The target is an HD domain-containing protein from the Terrabacteria group.

Target sequence: METVSFVDMVDGTREDYELIFAEVAAHKARHLPDQLMDTLRSMIGPTFGYRIDRYRHSLQSATRALRNGEPDEMVVAALFHDIADPIAPENHSAVAAEVLKPYVDERTHWIIRHHGLFQGYYYFHHLGGDRDARNLFREHRWFDDCAAFCAEYDQNCFDPDYDDMALDEFEPLVREVFGRDTRYPMVDLA

Starting minibinder: GKMTQEEFIAMIDKLFAEKLAVFVEKHGQDKVDANNPKYEDFLTDFQDLYLQPFPPHAAELMQ

The predicted pose of the binder on its target:
């Protein structure tokens, strides 16, 4: 594989960086869907006291979204909504949303970005918090959408007897969504 | 002692009012609209700093 000659970035030419960005883009196109699905698989095993692990939780979220007729972007967002749990448990909603952001619309990004707070409707009051903390966003145009996401595709996705689909069945959808041209081109925008 | 739910809510409401006053001073009252990008960022920052992750922020505020 060809490389640039520079060892300090300040010495690079336009042509050098065109080579680098072409290689980055080609690598992403070949490998990103597999890396994401392998990260899902890495969540197999630990349940944290729930009746199923986060891997099955993720499959249940995606399966419910698919069966409810959600757009492809939302099904994939549901599949990956907890993808950051192993590496960023304190801010998993923010990290998952940013992973999805180049590939999903603003509504889908917003829902995933805020799902952690909205999920608190189901448990914050048991821990001395405010179950209605989500009302911070009460007048936001996607408030009801995020509440529905949590109600229908998250809080009810811990059932060992639910007939969730296998990861293989989502693979074509994952490849389609993450194979799109992003809304964040590699060139700087003003 | 451990803070009651009502005391926690009152504390968060007071903190929100303080932060909102700073936002209004900087950006103007006309930007206080949940669908305005500046105000949306403010609300999301407030969520991240004080309402997530729960309950670690609540525990720290109780001390």
């Amino acid at each position: 594989m060809e490389t640039v000659s520079f060892v300090d970035m300040v010495d690079g030419t336009r042509e050098d960086y065109e080579l680098i960005f072409a290689e980055v883009a080609a690598h992403k196109a070949r490998h990103l869907p597999d890396q994401l699905m392998d990260t899902l698989r890495s969540m197999i095993g630990p349940t944290f006291g729930y009746r199923i692990d986060r891997y099955r939780h993720s499959l249940q979220s995606a399966t419910r979204a698919l069966r409810n007729g959600e757009p492809d972007e939302m099904v994939v967002a549901a599949l990956f909504h907890d993808i950051a749990d192993p590496i960023a448990p304190e801010n998993h909603s923010a990290v998952a949303a940013e992973v999805l952001k180049p590939y999903v619309d603003e509504r889908t990004h917003w829902i995933i970005r805020h799902h952690g707070l909205f999920q608190g409707y189901y448990y914050f009051h048991h821990l001395g918090g405010d179950r209605d903390a989500r009302n911070l966003f009460r007048e936001h145009r996607w408030f009801d959408d995020c509440a529905a996401f949590c109600a229908e595709y998250d809080q009810n996705c811990f059932d060992p007897d639910y007939d969730d689909m296998a990861l293989d069945e989502f693979e074509p959808l994952v490849r389609e969504v993450f194979g799109r041209d992003t809304r964040y081109p590699m060139v700087d925008l003003a | 002692g451990k803070m009651t739910q009502e005391e926690f809510i009152a504390m968060i409401d007071k903190l929100f009012a303080e932060k909102l006053a700073v936002f209004v001073e900087k950006h103007g009252q006309d930007k206080v609209d949940a669908n305005n990008p500046k105000y949306e960022d403010f609300l999301t920052d407030f969520q991240d700093l004080y309402l997530q992750p729960f309950p670690p922020h609540a525990a720290e505020l109780m001390q």

Nothing here is measured in a laboratory: every structure, and every verdict on a change, comes from a computer prediction.

## Variant 1: Ala34 and Leu51

We begin with A34K/L51A, which is predicted to be very damaging. In the starting binder, Ala34 sits in the loop between the helices, against the target's Glu139 and His140, while Leu51 in the second helix meets the target's Leu117. The variant cannot be placed reliably on the target. Lost hydrophobic contact at 51 or crowding at 34 could be responsible, and we keep the starting design.

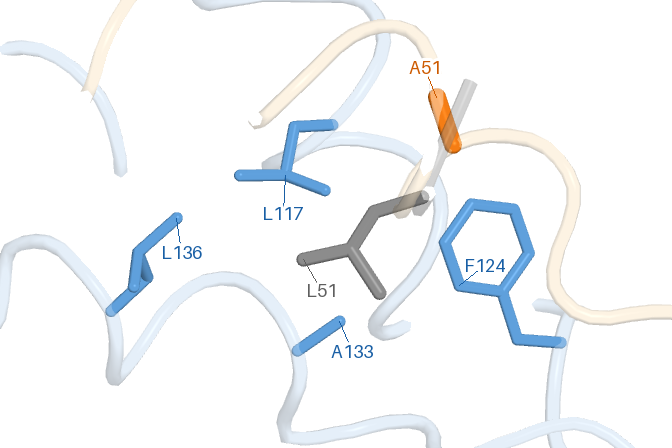
L51A near target Leu117, Phe124, Ala133 and Leu136, with the old side chain in gray, the new one in orange and target residues in blue. Only one of the repeated predictions is pictured each time, with dashes for its possible hydrogen bonds; only those that persist from model to model count as bonds in the text.

## Variant 2: Gln47 and Leu51

Q47E/L51F comes out ahead in the prediction and becomes the best design so far. Gln47, in the second helix, lay against the target's Leu117 and Phe137. Glutamate stays there and adds a salt bridge to target Arg113 and a hydrogen bond to target His114, which binder Thr44 gives up as the binder shifts. Phe51 still touches Leu117 and also reaches the target's Phe124. An acid beside an arginine and a ring on a hydrophobic patch both make chemical sense, so either may contribute.

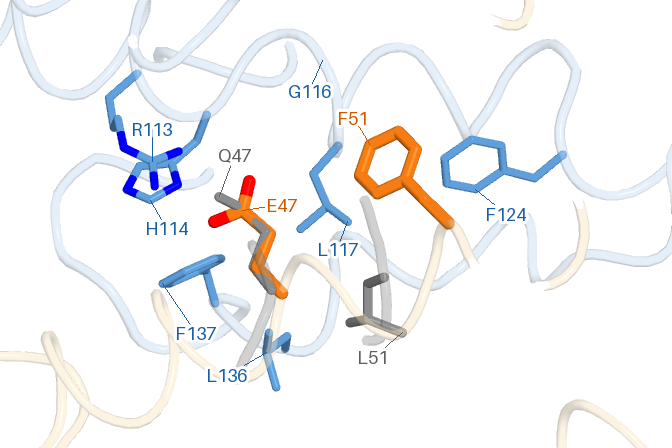
Q47E/L51F with target residues including Arg113, His114, Leu117, Phe124 and Phe137.

## Variant 3: Phe16 and Glu40

With F16Q/E40T, the prediction falls far behind the best design so far. Phe16, in the binder's first helix, rested on the target's Leu136, and Glu40, in the second, hydrogen-bonded to the target's Trp110 and His140. One change makes a hydrophobic group polar, and the other shortens and neutralizes an acid. No dependable arrangement of the complex emerges, so we cannot apportion the harm.

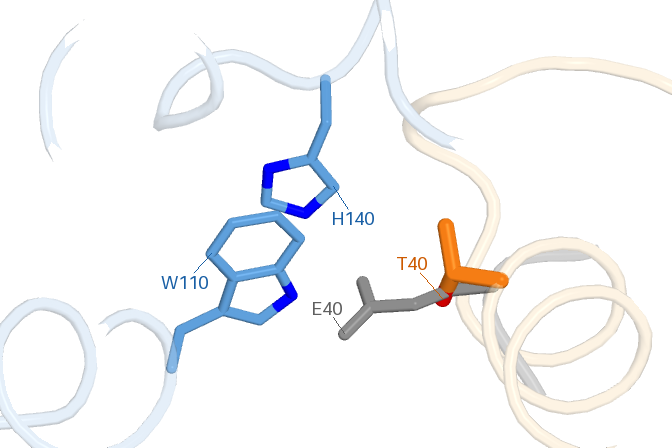
E40T beside the target's Trp110 and His140.

## Variant 4: Glu40

E40S, on its own, is predicted to be damaging. Serine only grazes the target's Trp110, Phe137 and His140, and glutamate's hydrogen bonds are gone. A hydroxyl can form such bonds, but this one is probably too close to the binder's backbone to reach its partners. We keep glutamate.

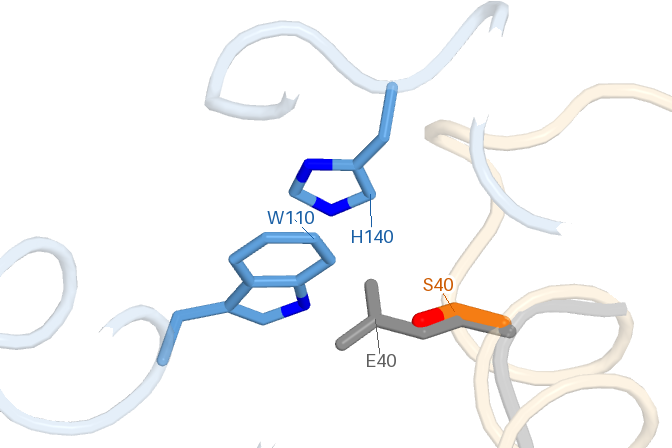
E40S with target Trp110 and His140.

## Variant 5: Phe16

Next is F16R, and it comes out far behind in the prediction. Arginine hardly meets the target's Leu136, where the phenyl ring used to rest. Binder Phe46 loses Leu136 too, although binder Phe54 picks up the target's Gly129. The likely lesson is that this leucine needs a hydrophobic cover, which a flexible, charged side chain provides poorly.

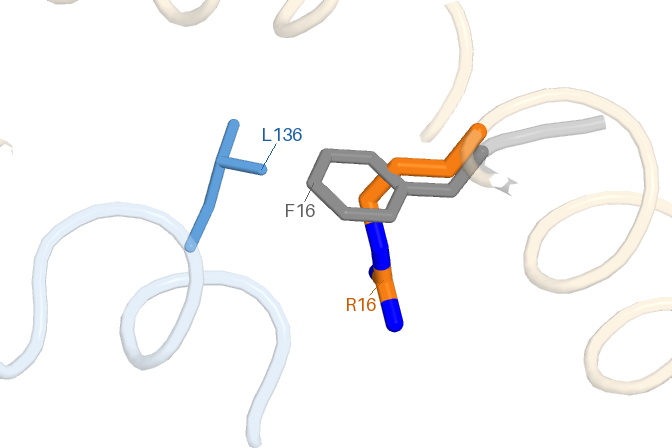
F16R next to the target's Leu136.

## Variant 6: Asn35 and His57

The prediction puts N35S/H57W behind the best design so far. Asn35, in the binder's loop, hydrogen-bonded to the backbone of target Glu139 and Arg141 and to the Arg141 side chain. Serine holds none of this, the binder shifts, and its Ala34 and Glu40 no longer lie against the target's His140. Neither histidine nor tryptophan at 57 touches the target consistently. That points toward the lost amide, though the changes are not tested apart.

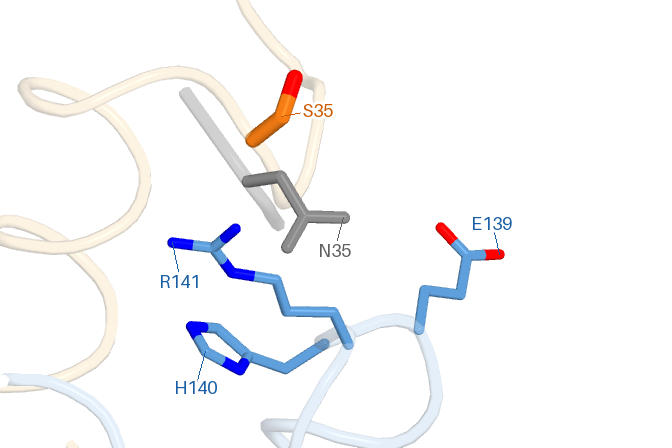
N35S with target Glu139, His140 and Arg141.

## Variant 7: Val24 and Gln52

V24L/Q52E is predicted to be advantageous, and we carry both changes forward. Position 24 is in the first helix and 52 in the second, and neither has a lasting target contact just before or after the change. The new contacts appear near the binder's C-terminus: Glu60 meets target Pro89, while Leu61 meets target Phe48 and hydrogen-bonds through its backbone to target Arg54. The effect seems indirect, and the contacts do not show how it arises.

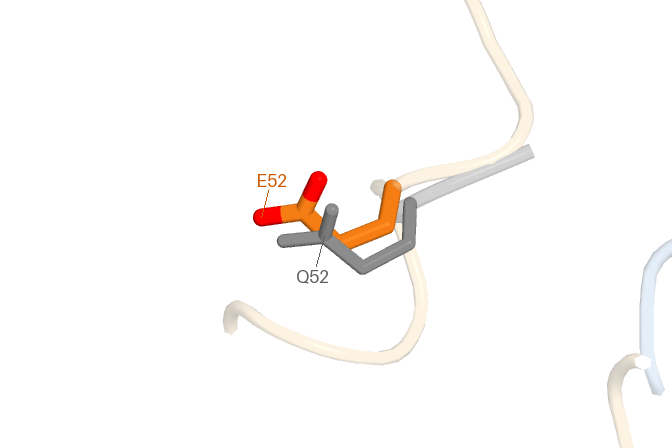
Q52E, with no target residue close enough to be drawn.

## Variant 8: Ala10 and Pro55

For A10E/P55Y, the predicted effect is severely damaging. Neither Ala10 in the first helix nor Pro55 in the second engaged the target. Glu10 also stays clear, while Tyr55 reaches the target's Glu90 and binder Phe54 gains target Tyr123. But the binder moves, and its loop suffers: Ala34 leaves the target's Glu139 and His140, and Asn35 loses its bond to the Glu139 backbone. The losses at the loop may outweigh the gains, whichever change causes them.

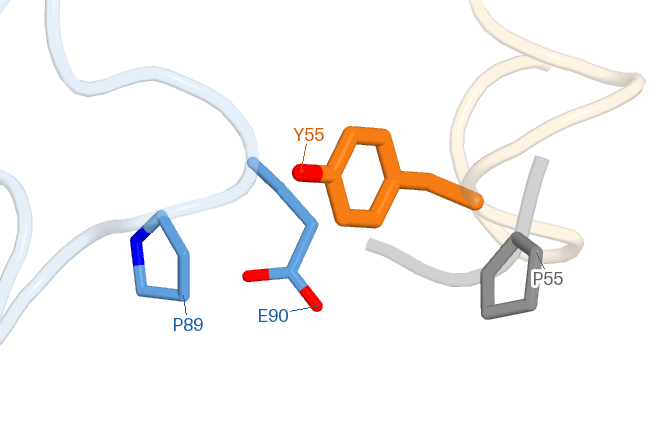
P55Y near the target's Pro89 and Glu90.

## Variant 9: Gly1 and Pro55

G1R/P55Y lands far behind in the prediction. It pairs the same tyrosine with an arginine at the binder's N-terminus, where glycine had no regular partner on the target. The position of the binder is now too uncertain for us to read any contacts, and the cause remains open.

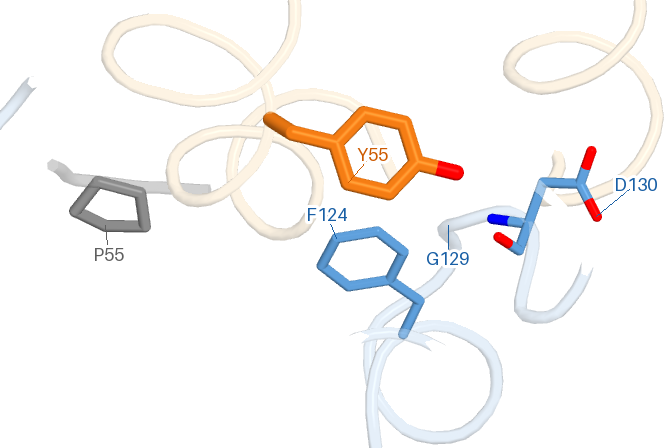
P55Y with the variant laid onto the earlier design's pose, showing target Phe124, Gly129 and Asp130.

## Variant 10: Ala34 and Glu47

Now A34M/E47K, which is predicted to be highly damaging. Methionine adds bulk where the binder's loop meets target Glu139 and His140. Lysine reverses the charge that paired with the target's Arg113, so repulsion is a plausible cause. With no trustworthy model of the complex, however, we cannot separate that from crowding at 34.

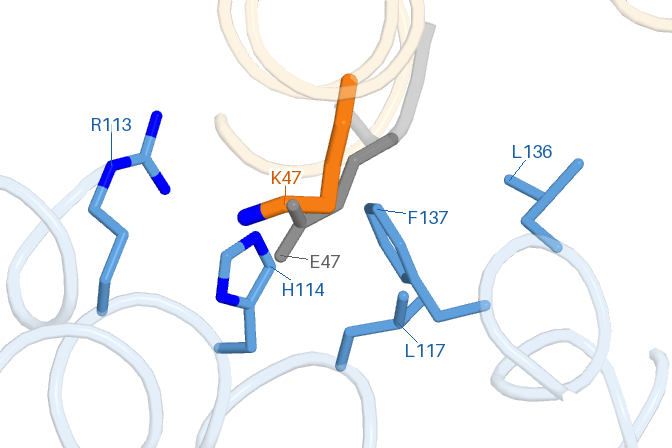
E47K with target Arg113, His114, Leu117, Leu136 and Phe137.

## Variant 11: Gln5 and Phe51

Q5R/F51L comes out a long way behind in the prediction. Gln5, in the first helix, touched target Gly128 and hydrogen-bonded to the backbone of Gly129. Arginine keeps that bond and exchanges Gly128 for the target's His125. Phe51 covered the target's Gly116, Leu117 and Phe124, whereas leucine retains only Leu117. Binder Tyr50 also loses target Leu136. Thinner hydrophobic coverage is a reasonable suspect, though the arginine may share the blame.

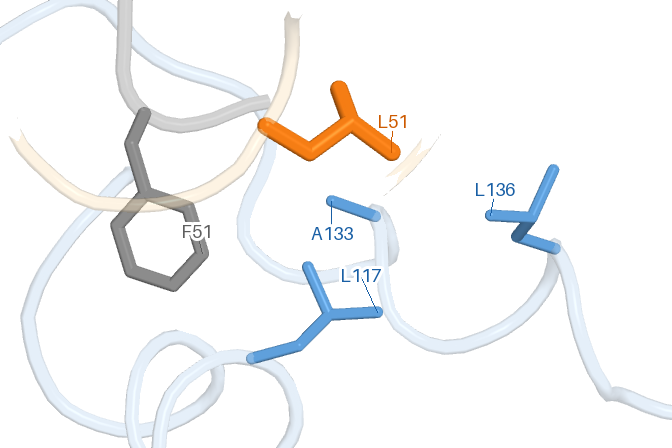
F51L with the old binder laid onto the new pose, showing target Leu117, Ala133 and Leu136.

## Variant 12: Phe54 and Glu60

F54T/E60H, both in the second helix, is predicted to be damaging. Phe54 lay on the target's Phe124 and Leu127, and the smaller threonine engages neither. Glu60 touched target Pro89 and Glu90 and hydrogen-bonded to target His92 and Arg54, while sitting uncomfortably near the like-charged Asp85. Histidine leaves them all for Leu127, and binder Leu61 loses target Phe48. Any relief from repulsion apparently fails to repay the lost contacts.

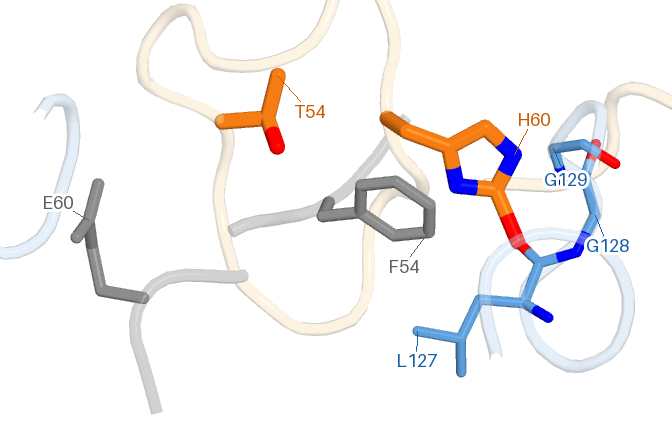
F54T/E60H with the old binder laid onto the new pose, showing target Leu127, Gly128 and Gly129.

## Variant 13: Pro53 and Pro55

P53L/P55Y comes out ahead in the prediction, giving us a new best design so far. Pro53 only brushed the target's Gly129, and leucine makes no lasting contact, while Tyr55 again meets target Glu90. As the binder shifts, its Asp48 forms a salt bridge with target Arg113, its Tyr50 trades Leu136 for Phe124, and its His57 hydrogen-bonds to the Gly128 backbone. Binder Asn35 loses its bond to target Glu139.

The same tyrosine was in two variants that fared badly, so its context seems to matter. Prolines restrict a helix and cannot donate backbone hydrogen bonds, and replacing both may let this stretch settle differently.

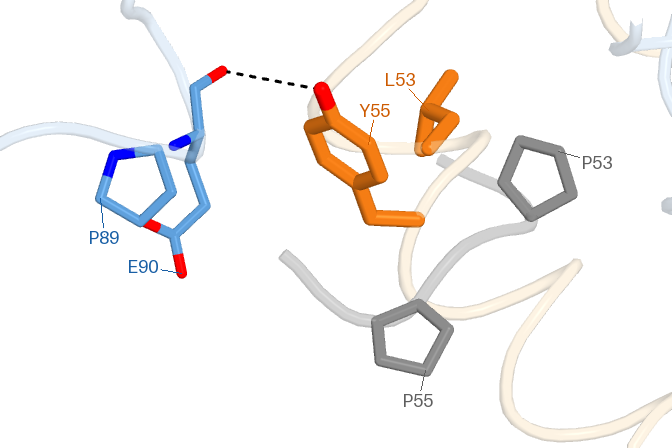
P53L/P55Y with the old binder laid onto the new pose, showing target Pro89 and Glu90.

## Variant 14: Glu47

The single change E47W is predicted to do serious damage. Tryptophan still lies against the target's Leu117 and Phe137, but the salt bridge to Arg113 and the hydrogen bond to His114 vanish. The binder's loop loosens too, with Ala34 leaving target His140 and Asn35 losing much of its hold on Arg141. A large ring appears to be a poor substitute for the carboxylate.

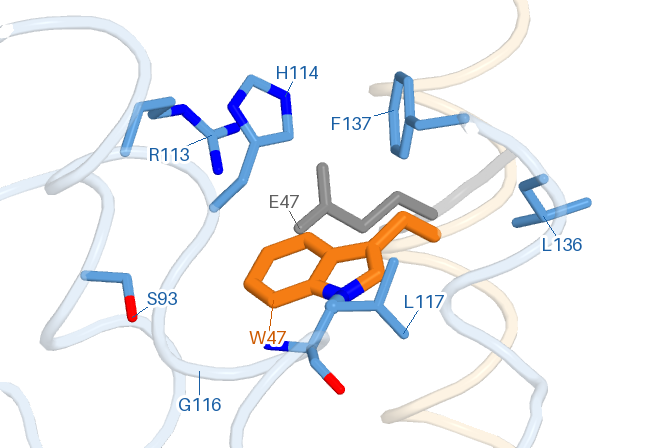
E47W among target residues including Arg113, His114, Leu117 and Phe137.

## Variant 15: Leu43 and Phe54

L43E/F54I trails far behind in the prediction. At 43, in the second helix, glutamate touches the target's Leu136 and Phe137 as leucine did, but putting a charge against these hydrophobic groups is probably costly. Phe54 spanned the target's Tyr123, Phe124, Leu127 and Gly129, and isoleucine keeps only Phe124. Binder Tyr55 gains a hydrogen bond to Tyr123, while the binder's loop loses contacts. Either change could account for the drop.

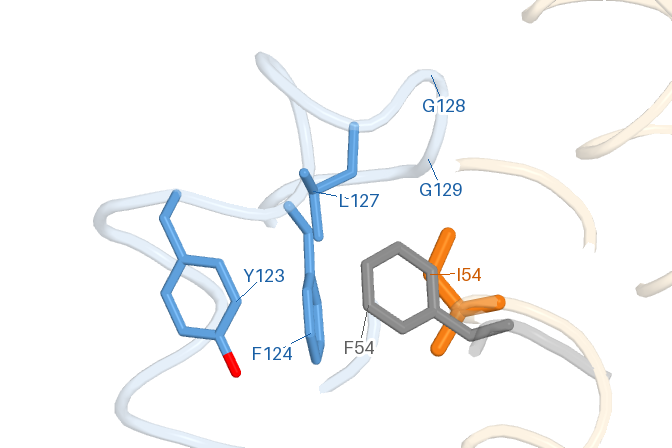
F54I with target Tyr123, Phe124, Leu127, Gly128 and Gly129.

## Variant 16: Glu47

For E47I, the prediction is strongly damaging. Isoleucine preserves contact with the target's His114, Leu117 and Phe137, but offers no polar partner to Arg113 or His114. Binder Thr44 steps in, touching Arg113 and hydrogen-bonding to His114, yet Ala34 and Asn35 again lose loop contacts. Since hydrophobic side chains of two sizes fare badly here, the acidic tip is probably what matters.

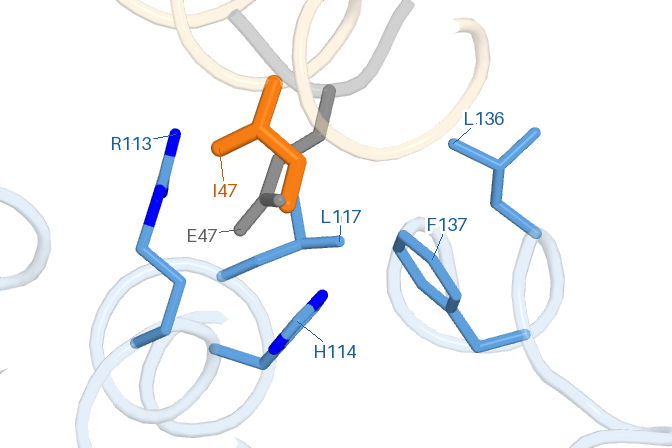
E47I with target Arg113, His114, Leu117, Leu136 and Phe137.

## Variant 17: Phe51

F51L, made alone, comes out behind in the prediction. Leucine holds on to the target's Phe124 but gives up Gly116 and Leu117, while binder Ala34 loses target His140 and binder Tyr55 loses target Glu90. Here we can credit the phenylalanine itself, probably because its ring spans a patch that leucine only partly covers.

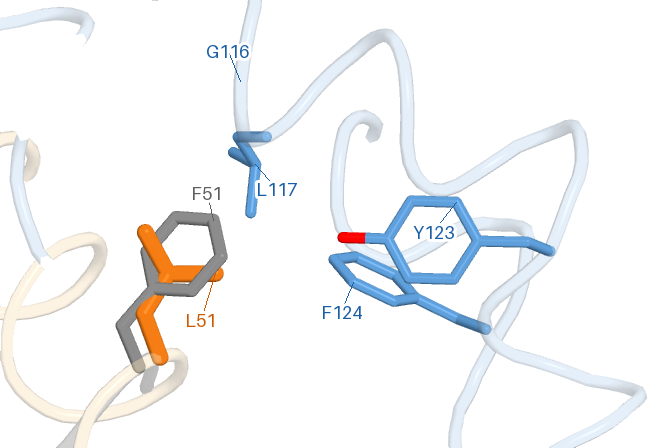
F51L beside target Gly116, Leu117, Tyr123 and Phe124.

## Variant 18: Asp13

D13R is predicted to be advantageous, and we keep it. This first-helix position has no persistent target contact as either aspartate or arginine. Elsewhere, binder Asn35 regains its hydrogen bond to the backbone of target Glu139, and binder Met62 loses target Leu127. The charge reversal might suit the nearby acidic target surface or the binder's own helix, but the contacts do not settle it.

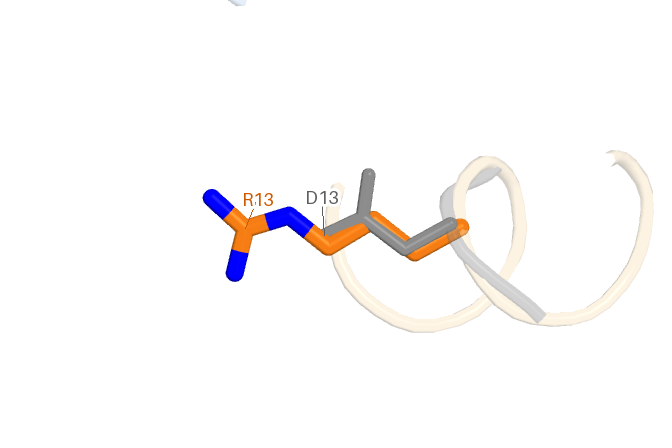
D13R, with no target residue near enough to be drawn.

## What the target asks of a binder

The best design overall carries D13R/V24L/Q47E/L51F/Q52E/P53L/P55Y. It comes out far ahead of the start in the prediction, and its interface is modelled with confidence.

Final sequence: GKMTQEEFIAMIRKLFAEKLAVFLEKHGQDKVDANNPKYEDFLTDFEDLYFELFYPHAAELMQ

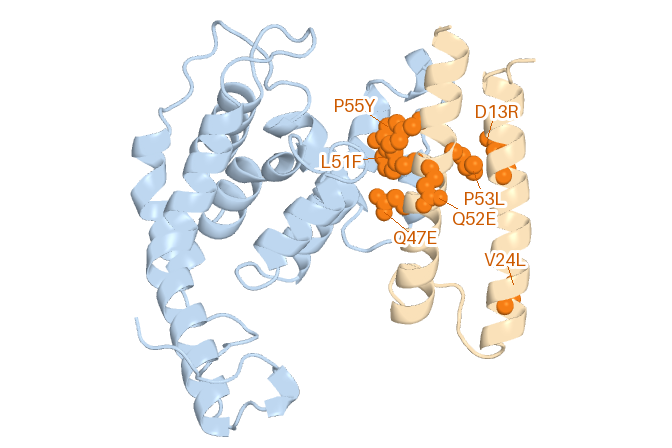
The whole final complex, with the target in pale blue, the binder in pale orange and side chains that differ from the start as orange spheres.

The predictions favor a hydrophobic core of contacts. Binder Phe16, Leu43 and Phe46 cover the target's Leu136, with Leu43 also on Phe137. Binder Tyr50, Phe51 and Phe54 spread across the target's Leu117, Tyr123, Phe124 and Leu127. The evidence for keeping an aromatic ring is direct at 16 and 51, and rests on paired changes at 54.

Around that core, they favor polar groups with the right charge and reach. Binder Glu47 pairs with the target's Arg113 and His114, helped by Asp48 at Arg113, and binder Glu40 reaches Trp110 and His140. In the binder's loop, a small residue at 34 and an asparagine at 35 appear to suit the target's Glu139 to Arg141, although neither position is tested alone. Binder Gln5 and His57 bond to the target's backbone at Gly129 and Gly128.

The predictions argue against putting charge on the hydrophobic patch, shrinking the aromatic residues, shortening Glu40, or making position 47 hydrophobic or positive. They also favor keeping the binder's loop seated, since many variants that fall behind lose contacts there even when the change lies elsewhere.